Nanobody variants against the YjbR protein

Target, the YjbR protein from Actinomycetes: MPGGVGPSVDRVFWSVGRRVLAMYPGDEEGRMLRSPGLTTSGRFYAFATATDLVVKLPSVRVHELVHSGRGLSCAPRPGRPMKEWVRIPSPEEESCLSYLLEARTFVSAVAGNRRG

Starting nanobody, numbered sequentially along the chain: ELQLVESGGGLVQAGGSLTVSCAASGFTVGINDMGWSRQAPGKERELVAGIIPEGVEFYADTVKGRFTISRDNAKNTLYLQMNSLKPEDTAMYYCARLNLPGGRTLTPDYWGQGTQVTVSG

This is the structural model for those sequences.
């Protein structure tokens, strides 16, 4: 039985992620277990799973994406969705880039306001 | 001084549940990447669960759906709830602070002495 999926989200993520890292040389790759990710100033703004790009975005944007069906709720526990993280299933390269840049911009801004 | 002190291990029947805890001192759990590793006899230590300050949780495939990492930032404490335990989950469980040393994989840079979980039956 074939694996059912062509290029994985992981492959798209790394292809696009290299472009983001070229734009922002201070950003870094990271990995938590099997999930590769991108950081700015030590803070993750994106991860890839086997099926989804997972990005940190403002809560209004998360709501918009989930409401429109373009994104899925990121909820480790049922009924408790993360307000500033959203899952984007199987993104194409250009939408992946757009989400990564959007997430990077958001996390860079909140990094300047981080408490403690 | 930095300390991670694990507790709550013990003997449990296959199919059972157990929660292990980790009290941290000398640093703040809620602003660090944290995780649980385990080491079974004769095996390499493996990270099985992780959590970043923003609250995104990550799991090894072997425990996904059965284990839940969590934290109580007011108590500066990390937890691992383990359900549907199997004999192959038998291991010493270590609480860990994770770091990204110019590298690609979050890796423990500090860990406790561990708490033994033994699953029989």
């Amino acid at each position: 039985m074939p694996g059912g999926v062509g290029p994985s989200v992981d492959r798209v993520f790394w292809s696009v992620g290299r472009r983001v890292l070229a734009m922002y040389p201070g950003d870094e790759e990271g990995r938590m277990l099997r999930s590769p990710g991108l950081t700015t100033s030590g803070r993750f703004y994106a991860f890839a799973t086997a099926t989804d790009l997972v990005v940190k975005l403002p809560s209004v944007r998360v709501h918009e994406l989930v409401h429109s069906g373009r994104g899925l709720s990121c909820a480790p526990r049922p009924g408790r969705p993360m307000k500033e993280w959203v899952r984007i299933p199987s993104p194409e390269e250009e939408s992946c880039l757009s989400y990564l840049l959007e997430a990077r911009t958001f996390v860079s801004a909140v990094a300047g306001n981080r408490r403690g | 001084e930095l300390q991670l002190v694990e507790s709550g291990g013990g003997l449990v029947q296959a199919g059972g549940s157990l929660t292990v805890s980790c009290a941290a001192s000398g640093f703040t759990v809620g602003i660090n990447d944290m995780g649980w590793s385990r080491q079974a006899p004769g095996k390499e230590r493996e990270l099985v669960a992780g959590i970043i300050p923003e609250g995104v949780e990550f799991y090894a495939d072997t425990v996904k759906g059965r284990f839940t990492i969590s934290r109580d930032n007011a108590k500066n404490t990390l937890y691992l709830q383990m359900n549907s335990l199997k004999p192959e989950d038998t291991a010493m469980y270590y609480c860990a602070r994770l770091n990204l040393p110019g590298g690609r994989t979050l890796t423990p840079d500090y860990w406790g002495q561990g708490t033994q979980v033994t699953v029989s039956g």

Binding was never measured, so all structures and outcomes here are computed predictions.

Q: Is the G50L+L100I variant predicted to bind less well than the starting nanobody, the first baseline?

A: Yes, far less well. Binder Gly50 in CDR2 grazes target Met32 and Leu33, and binder Leu100 in CDR3 rests on target Gly30. The variant cannot be placed reliably on the target. Added bulk at 50 or altered branching at 100 may be responsible, but the pair does not separate them.

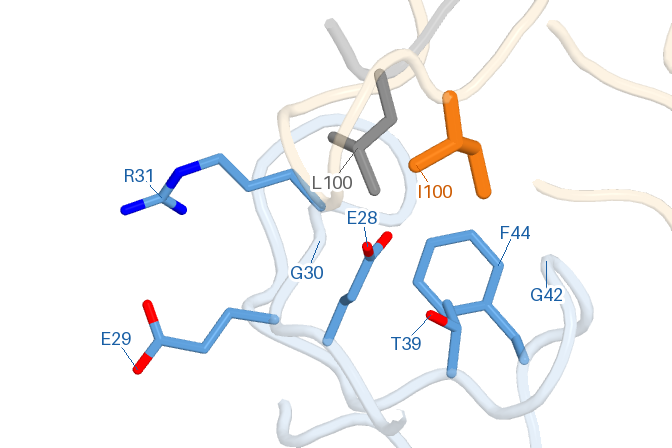
L100I near target Gly30 and Phe44, with the old side chain gray, the new one orange and target residues blue. Only one of the repeated predictions is pictured each time, with dashes for its possible hydrogen bonds; the text counts only contacts that most of the models share.

Q: Is T105Q expected to harm or help the complex?

A: Neither; it is roughly neutral. Binder Thr105 in CDR3 only brushes target Arg31, whereas glutamine lies against it and hydrogen-bonds to its backbone. The added contact brings no clear benefit, so threonine stays.

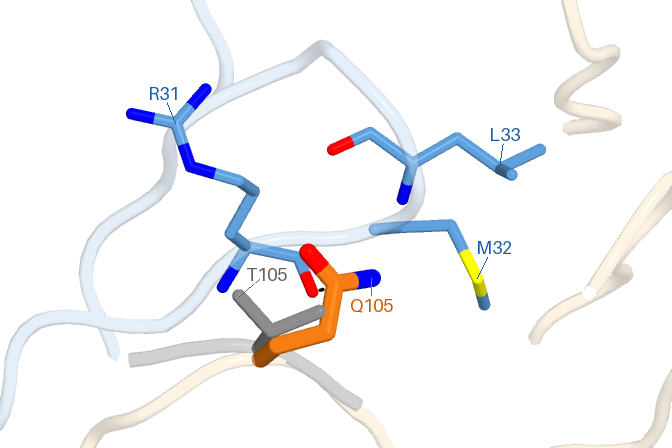
T105Q beside target Arg31, Met32 and Leu33.

Q: How does G50R alter predicted recognition of the target?

A: Recognition worsens greatly. A long, charged side chain replaces the binder glycine next to target Met32 and Leu33, and no dependable complex emerges. Together with the Leu50 variant, this suggests that the position has little room.

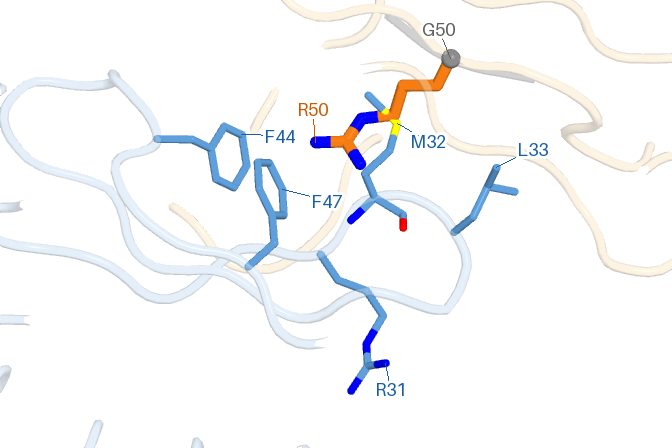
G50R overlaid on the baseline pose, near target Met32 and Leu33.

Q: Is the E54Q variant predicted to bind less well than the baseline?

A: No, about as well. In binder CDR2, glutamine leans on target Lys56 and Trp85 just as glutamate does, so the charge seems to add little in this arrangement. Glu54 stays in the baseline.

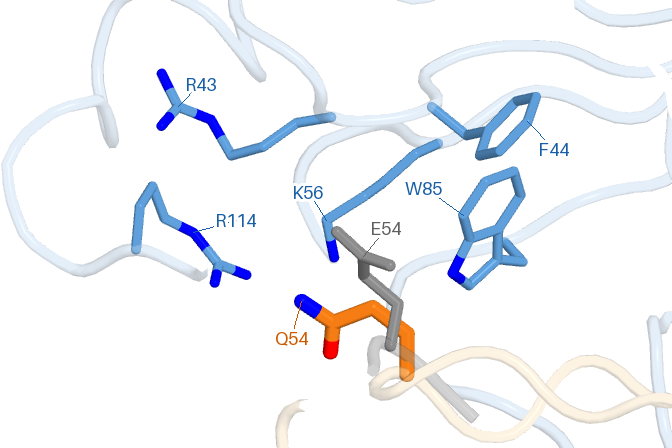
E54Q with target Lys56 and Trp85.

Q: Is L106Y harmful or helpful to the modelled complex?

A: Very harmful. Binder Leu106 in CDR3 forms a main-chain hydrogen bond with target Arg31 and nestles against target Met32 and Phe44. With tyrosine, the nanobody's placement becomes uncertain, perhaps because the larger, polar-tipped ring does not fit this hydrophobic spot.

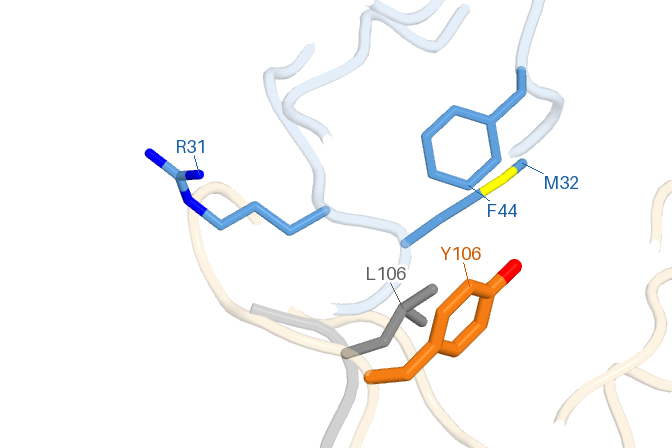
L106Y among target Arg31, Met32 and Phe44.

Q: How is F58S expected to change the way the binder recognises the target?

A: Recognition becomes much worse. Binder Phe58 in CDR2 covers target Met32, Ser35 and Phe47, and the serine variant has no convincing docked structure. Serine probably gives up the ring's packing without supplying enough in return.

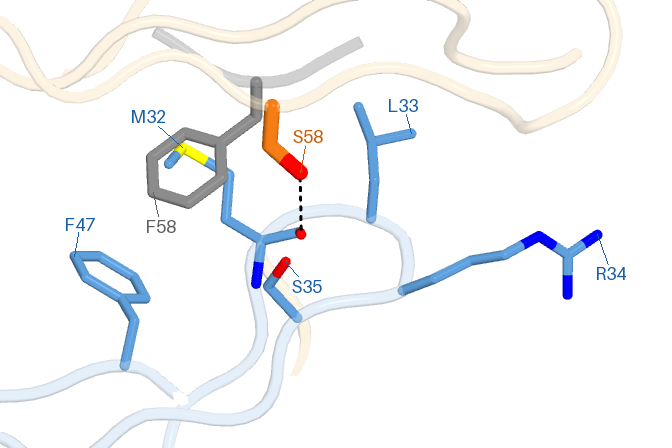
F58S facing target Met32, Ser35 and Phe47.

Q: Does the P53T variant have weaker predicted binding than the baseline?

A: No, it is predicted to bind better and becomes the baseline. Neither residue at this CDR2 position keeps a steady hold on the target, so replacing the rigid proline may act through loop shape. Binder Glu54 gains contact with target Arg43 and a hydrogen bond to the target Phe44 backbone, while binder Ile52 shifts from target Phe47 to Met32. Binder Val56 and Phe58 lose contact with target Met82 and Ser35, respectively.

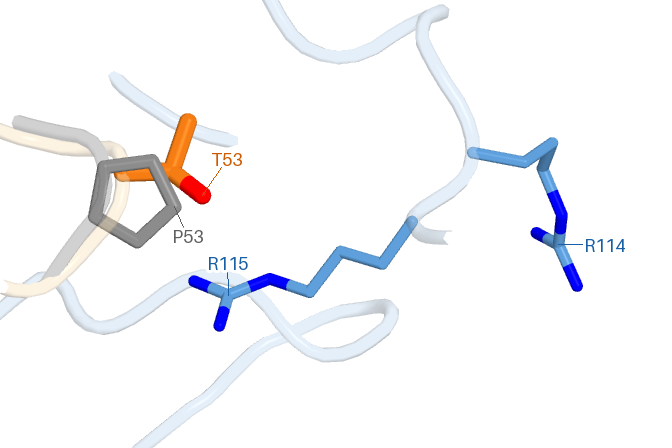
P53T with target Arg114 and Arg115.

Q: Is E54R predicted to harm or help the complex?

A: It harms it severely. Binder Glu54 now makes a salt bridge with target Arg43, along with hydrogen bonds to target Phe44 and Trp85. The arginine variant yields no trustworthy arrangement, plausibly because target Arg43 and Lys56 repel another positive charge.

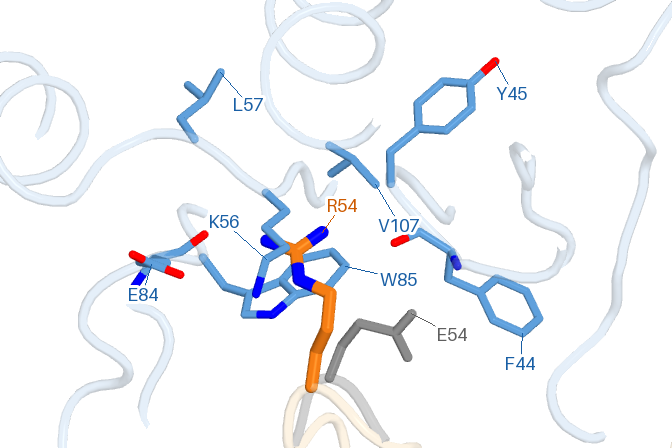
E54R overlaid on the baseline pose, near target Phe44, Lys56 and Trp85.

Q: How does E54D alter modelled recognition?

A: Recognition improves, and E54D joins P53T in the baseline. The shorter acid trades the salt bridge with target Arg43 for one with Lys56 and stays against Trp85. Binder Ile52 moves from target Met32 onto Phe47 and Trp85, and binder Val56 leaves target Met32 and Phe47 for Met82. Aspartate's reach may let the loop sit better while keeping a charge pair.

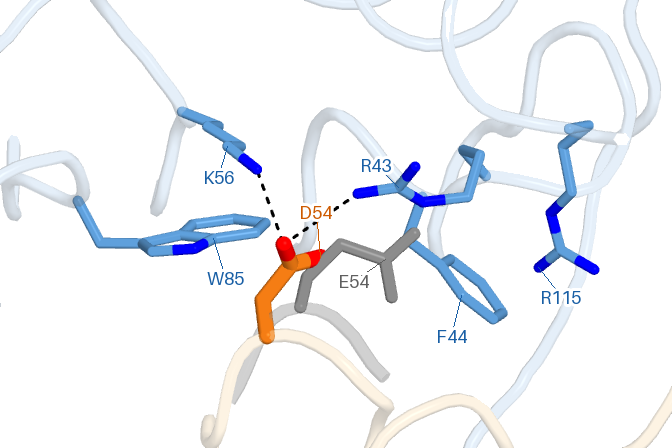
E54D among target Arg43, Lys56 and Trp85.

Q: Is the L106F variant expected to bind less well than the baseline?

A: Yes, by a wide margin. Phenylalanine still meets target Met32 and Phe44, but the backbone hydrogen bond with target Arg31 disappears. The ring probably pushes the main chains apart, which would also fit the tyrosine result.

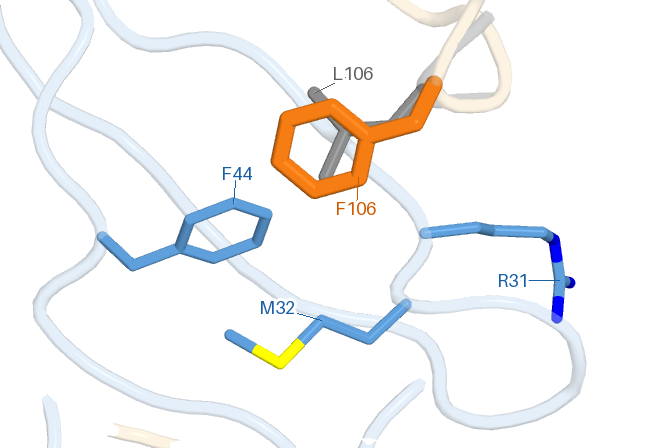
L106F beside target Arg31, Met32 and Phe44.

Q: Is Y59V harmful or helpful to the predicted complex?

A: Strongly harmful. Both residues at this CDR2 position only skim target Leu33, so direct contact does not explain it. Tyrosine may instead support its neighbours: without it, binder Phe58 slips from target Ser35 and Phe47 toward Leu33, and binder Ile52 also leaves target Phe47.

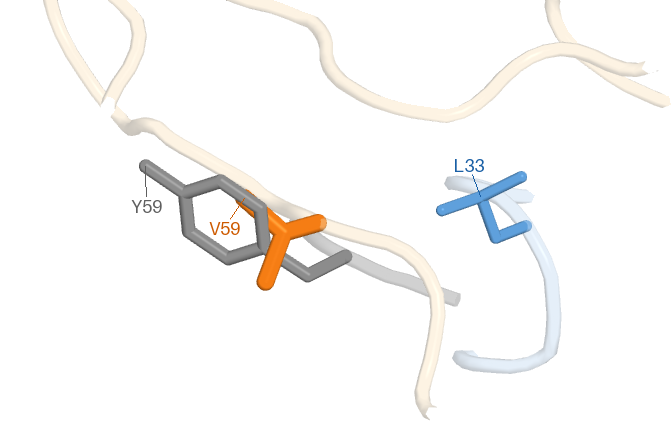
Y59V next to target Leu33.

Q: What does G55E do to predicted recognition?

A: Recognition worsens sharply. Binder Gly55 in CDR2 lightly touches target Pro76 and Met82, while glutamate presses on Met82 and hydrogen-bonds to the target Lys83 backbone. However, binder Phe58 loses target Ser35 and Phe47, and binder Leu98 loses target Met32. Making room for the side chain seems to disturb more valuable packing.

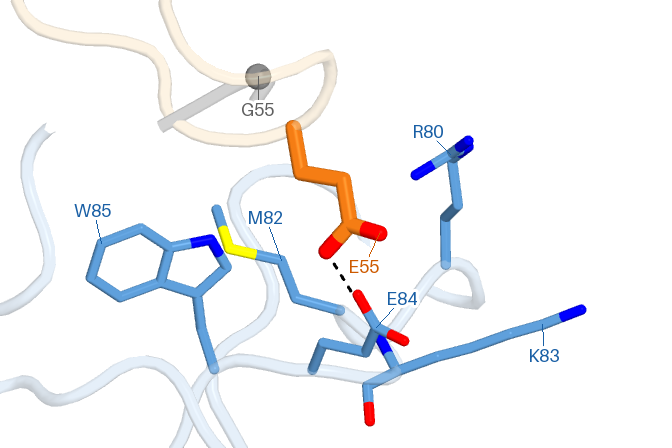
G55E near target Met82 and Lys83.

Q: Is the G103F variant predicted to bind less well than the baseline?

A: Yes, much less well. Binder Gly103 in CDR3 makes glancing contact with target Glu29 and Gly30, and the variant finds no well-defined position. The loop may need glycine's small size or its backbone freedom.

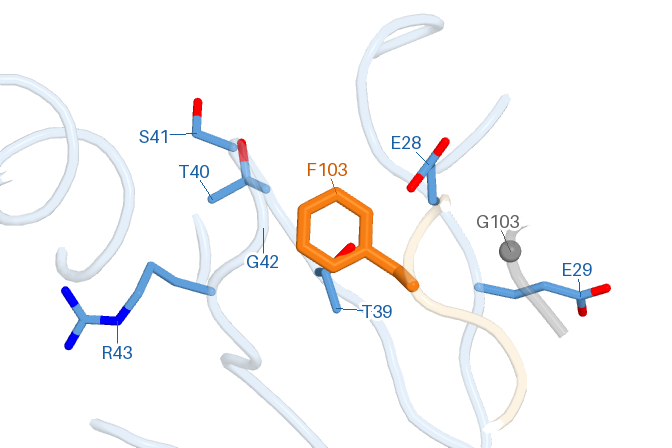
G103F overlaid on the baseline pose, near target Glu29, Thr39 and Gly42.

Q: Is F58D expected to harm or help the complex?

A: Neither; it is about neutral, and the baseline keeps Phe58. Aspartate loses the ring's contact with target Phe47 but touches target Met32 and Leu33. It also hydrogen-bonds to target Ser35 and to the backbone of Arg34 and Ser35. These bonds may repay the lost packing in a way that serine cannot.

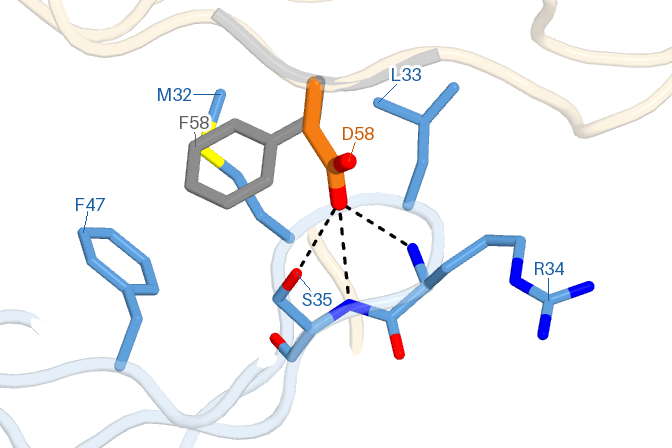
F58D with target Met32, Leu33, Arg34, Ser35 and Phe47.

Q: How does I52M+T105Q alter computed recognition of the target?

A: Recognition is far poorer. Binder Ile52 sits against target Phe44, Phe47 and Trp85, and binder Thr105 against target Arg31, but the variant has no reliable fit. Since T105Q alone is neutral in the starting nanobody, flexible methionine is the likelier cause, although it is not tested alone.

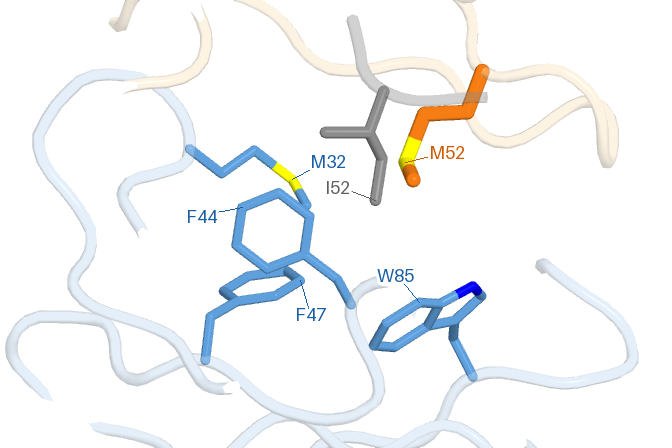
I52M among target Phe44, Phe47 and Trp85.

Q: Does R104H+L106I weaken predicted binding relative to the baseline?

A: Yes, drastically. Binder Arg104 and Leu106 both pair their backbones with that of target Arg31, and the variant settles into no credible complex. Either mutation could upset this pairing, for instance through isoleucine's branch close to the main chain.

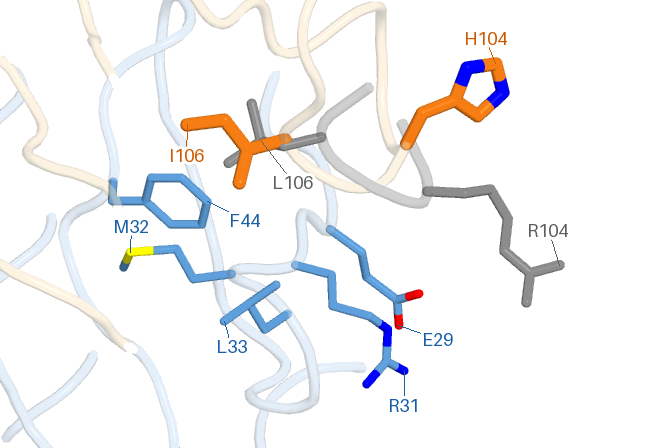
R104H+L106I near target Glu29, Arg31, Met32 and Phe44.

Q: Is V56L+E57T harmful or helpful to the modelled complex?

A: Very helpful, and both CDR2 mutations enter the baseline. Binder Leu56 keeps valine's contacts with target Met82 and Trp85 and also reaches target Phe47 and Val54. Binder Thr57 stays on target Pro76 but lacks glutamate's salt bridge to target Arg77. Fuller coverage of the hydrophobic patch is a plausible reason, though neither mutation can be credited alone.

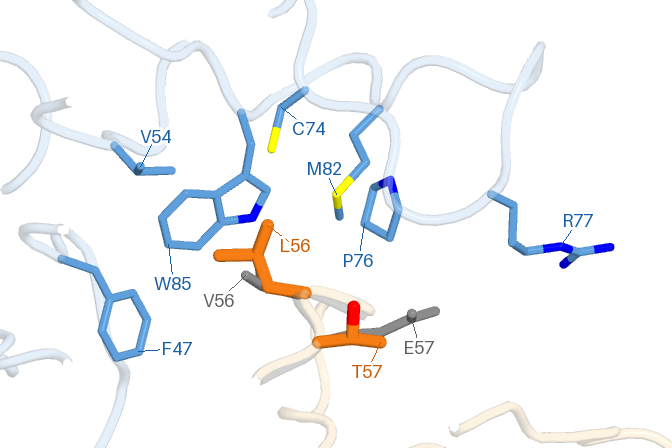
V56L+E57T with target Phe47, Val54, Pro76, Arg77, Met82 and Trp85.

Q: How does D33Y affect predicted recognition?

A: Recognition is essentially unchanged. Binder Asp33 in CDR1 has no lasting contact with the target, whereas tyrosine rests on target Phe44 and hydrogen-bonds to the target Gly42 backbone. The wider interface offers no clear advantage, and the mutation is not kept.

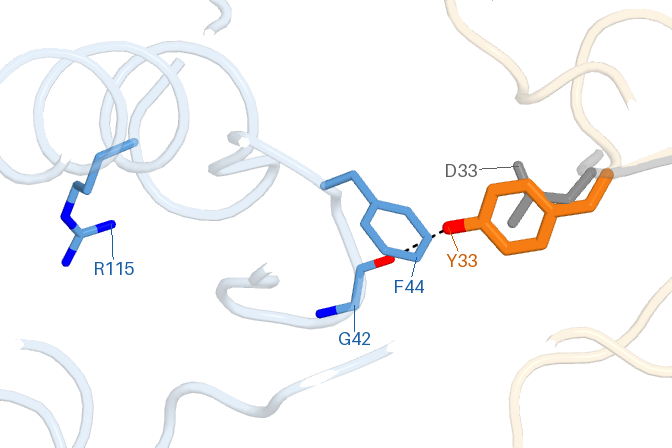
D33Y beside target Gly42 and Phe44.

Q: Is the F58E+L100G variant expected to bind less well than the baseline?

A: Yes, far less well. Binder Glu58 gives up target Phe47 but hydrogen-bonds along the target backbone from Leu33 to Ser35. Binder Gly100 loses leucine's contacts with target Gly30 and Phe44, while binder Leu98 and Leu106 lose target Met32 and Phe44, respectively. Because aspartate is tolerated at 58, lost CDR3 packing is the likelier explanation, but the mutations are not separated.

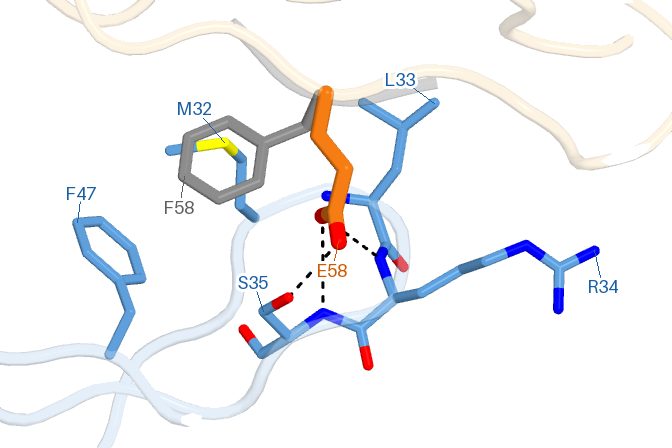
F58E alongside target Met32, Leu33, Arg34 and Ser35.

The best design carries P53T+E54D+V56L+E57T, has a confidently modelled interface and is predicted to bind far better than the start: ELQLVESGGGLVQAGGSLTVSCAASGFTVGINDMGWSRQAPGKERELVAGIITDGLTFYADTVKGRFTISRDNAKNTLYLQMNSLKPEDTAMYYCARLNLPGGRTLTPDYWGQGTQVTVSG

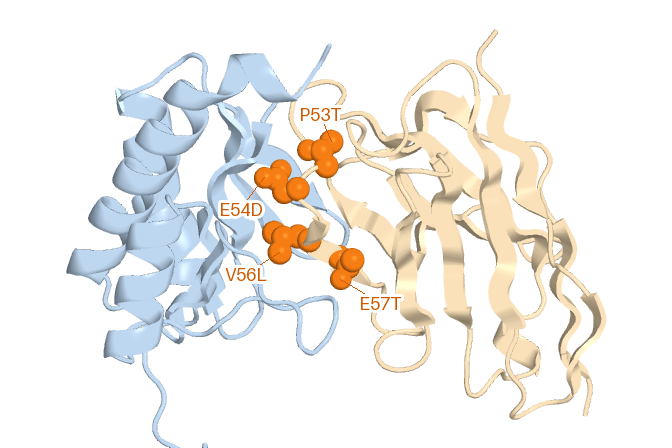
The final complex, with the target pale blue, the binder pale orange and the side chains of P53T+E54D+V56L+E57T as orange spheres.

The predictions favor an interface carried by CDR2 and CDR3. In CDR2, they favor hydrophobic Ile52 and Leu56 on the target patch formed by Phe47, Val54, Met82 and Trp85, a short acid at binder position 54 to meet target Lys56, threonine at 53, and Thr57 in company with Leu56. Binder position 58 suits either phenylalanine for packing or aspartate for hydrogen bonding, with Tyr59 retained beside it. In CDR3, they favor leucines at 98, 100 and 106 around target Gly30, Met32 and Phe44, with binder residues 104 and 106 paired to the target Arg31 backbone. The binder framework adds Leu47 against target Leu33 and Asp61 opposite target Arg34.

The predictions argue against large side chains in place of binder Gly50, Gly55 or Gly103, arginine at 54, serine at 58, valine at 59 and aromatic rings at 106. Extra hydrogen bonds are not enough in themselves to improve predicted binding, so each new contact has to be weighed against the packing it displaces.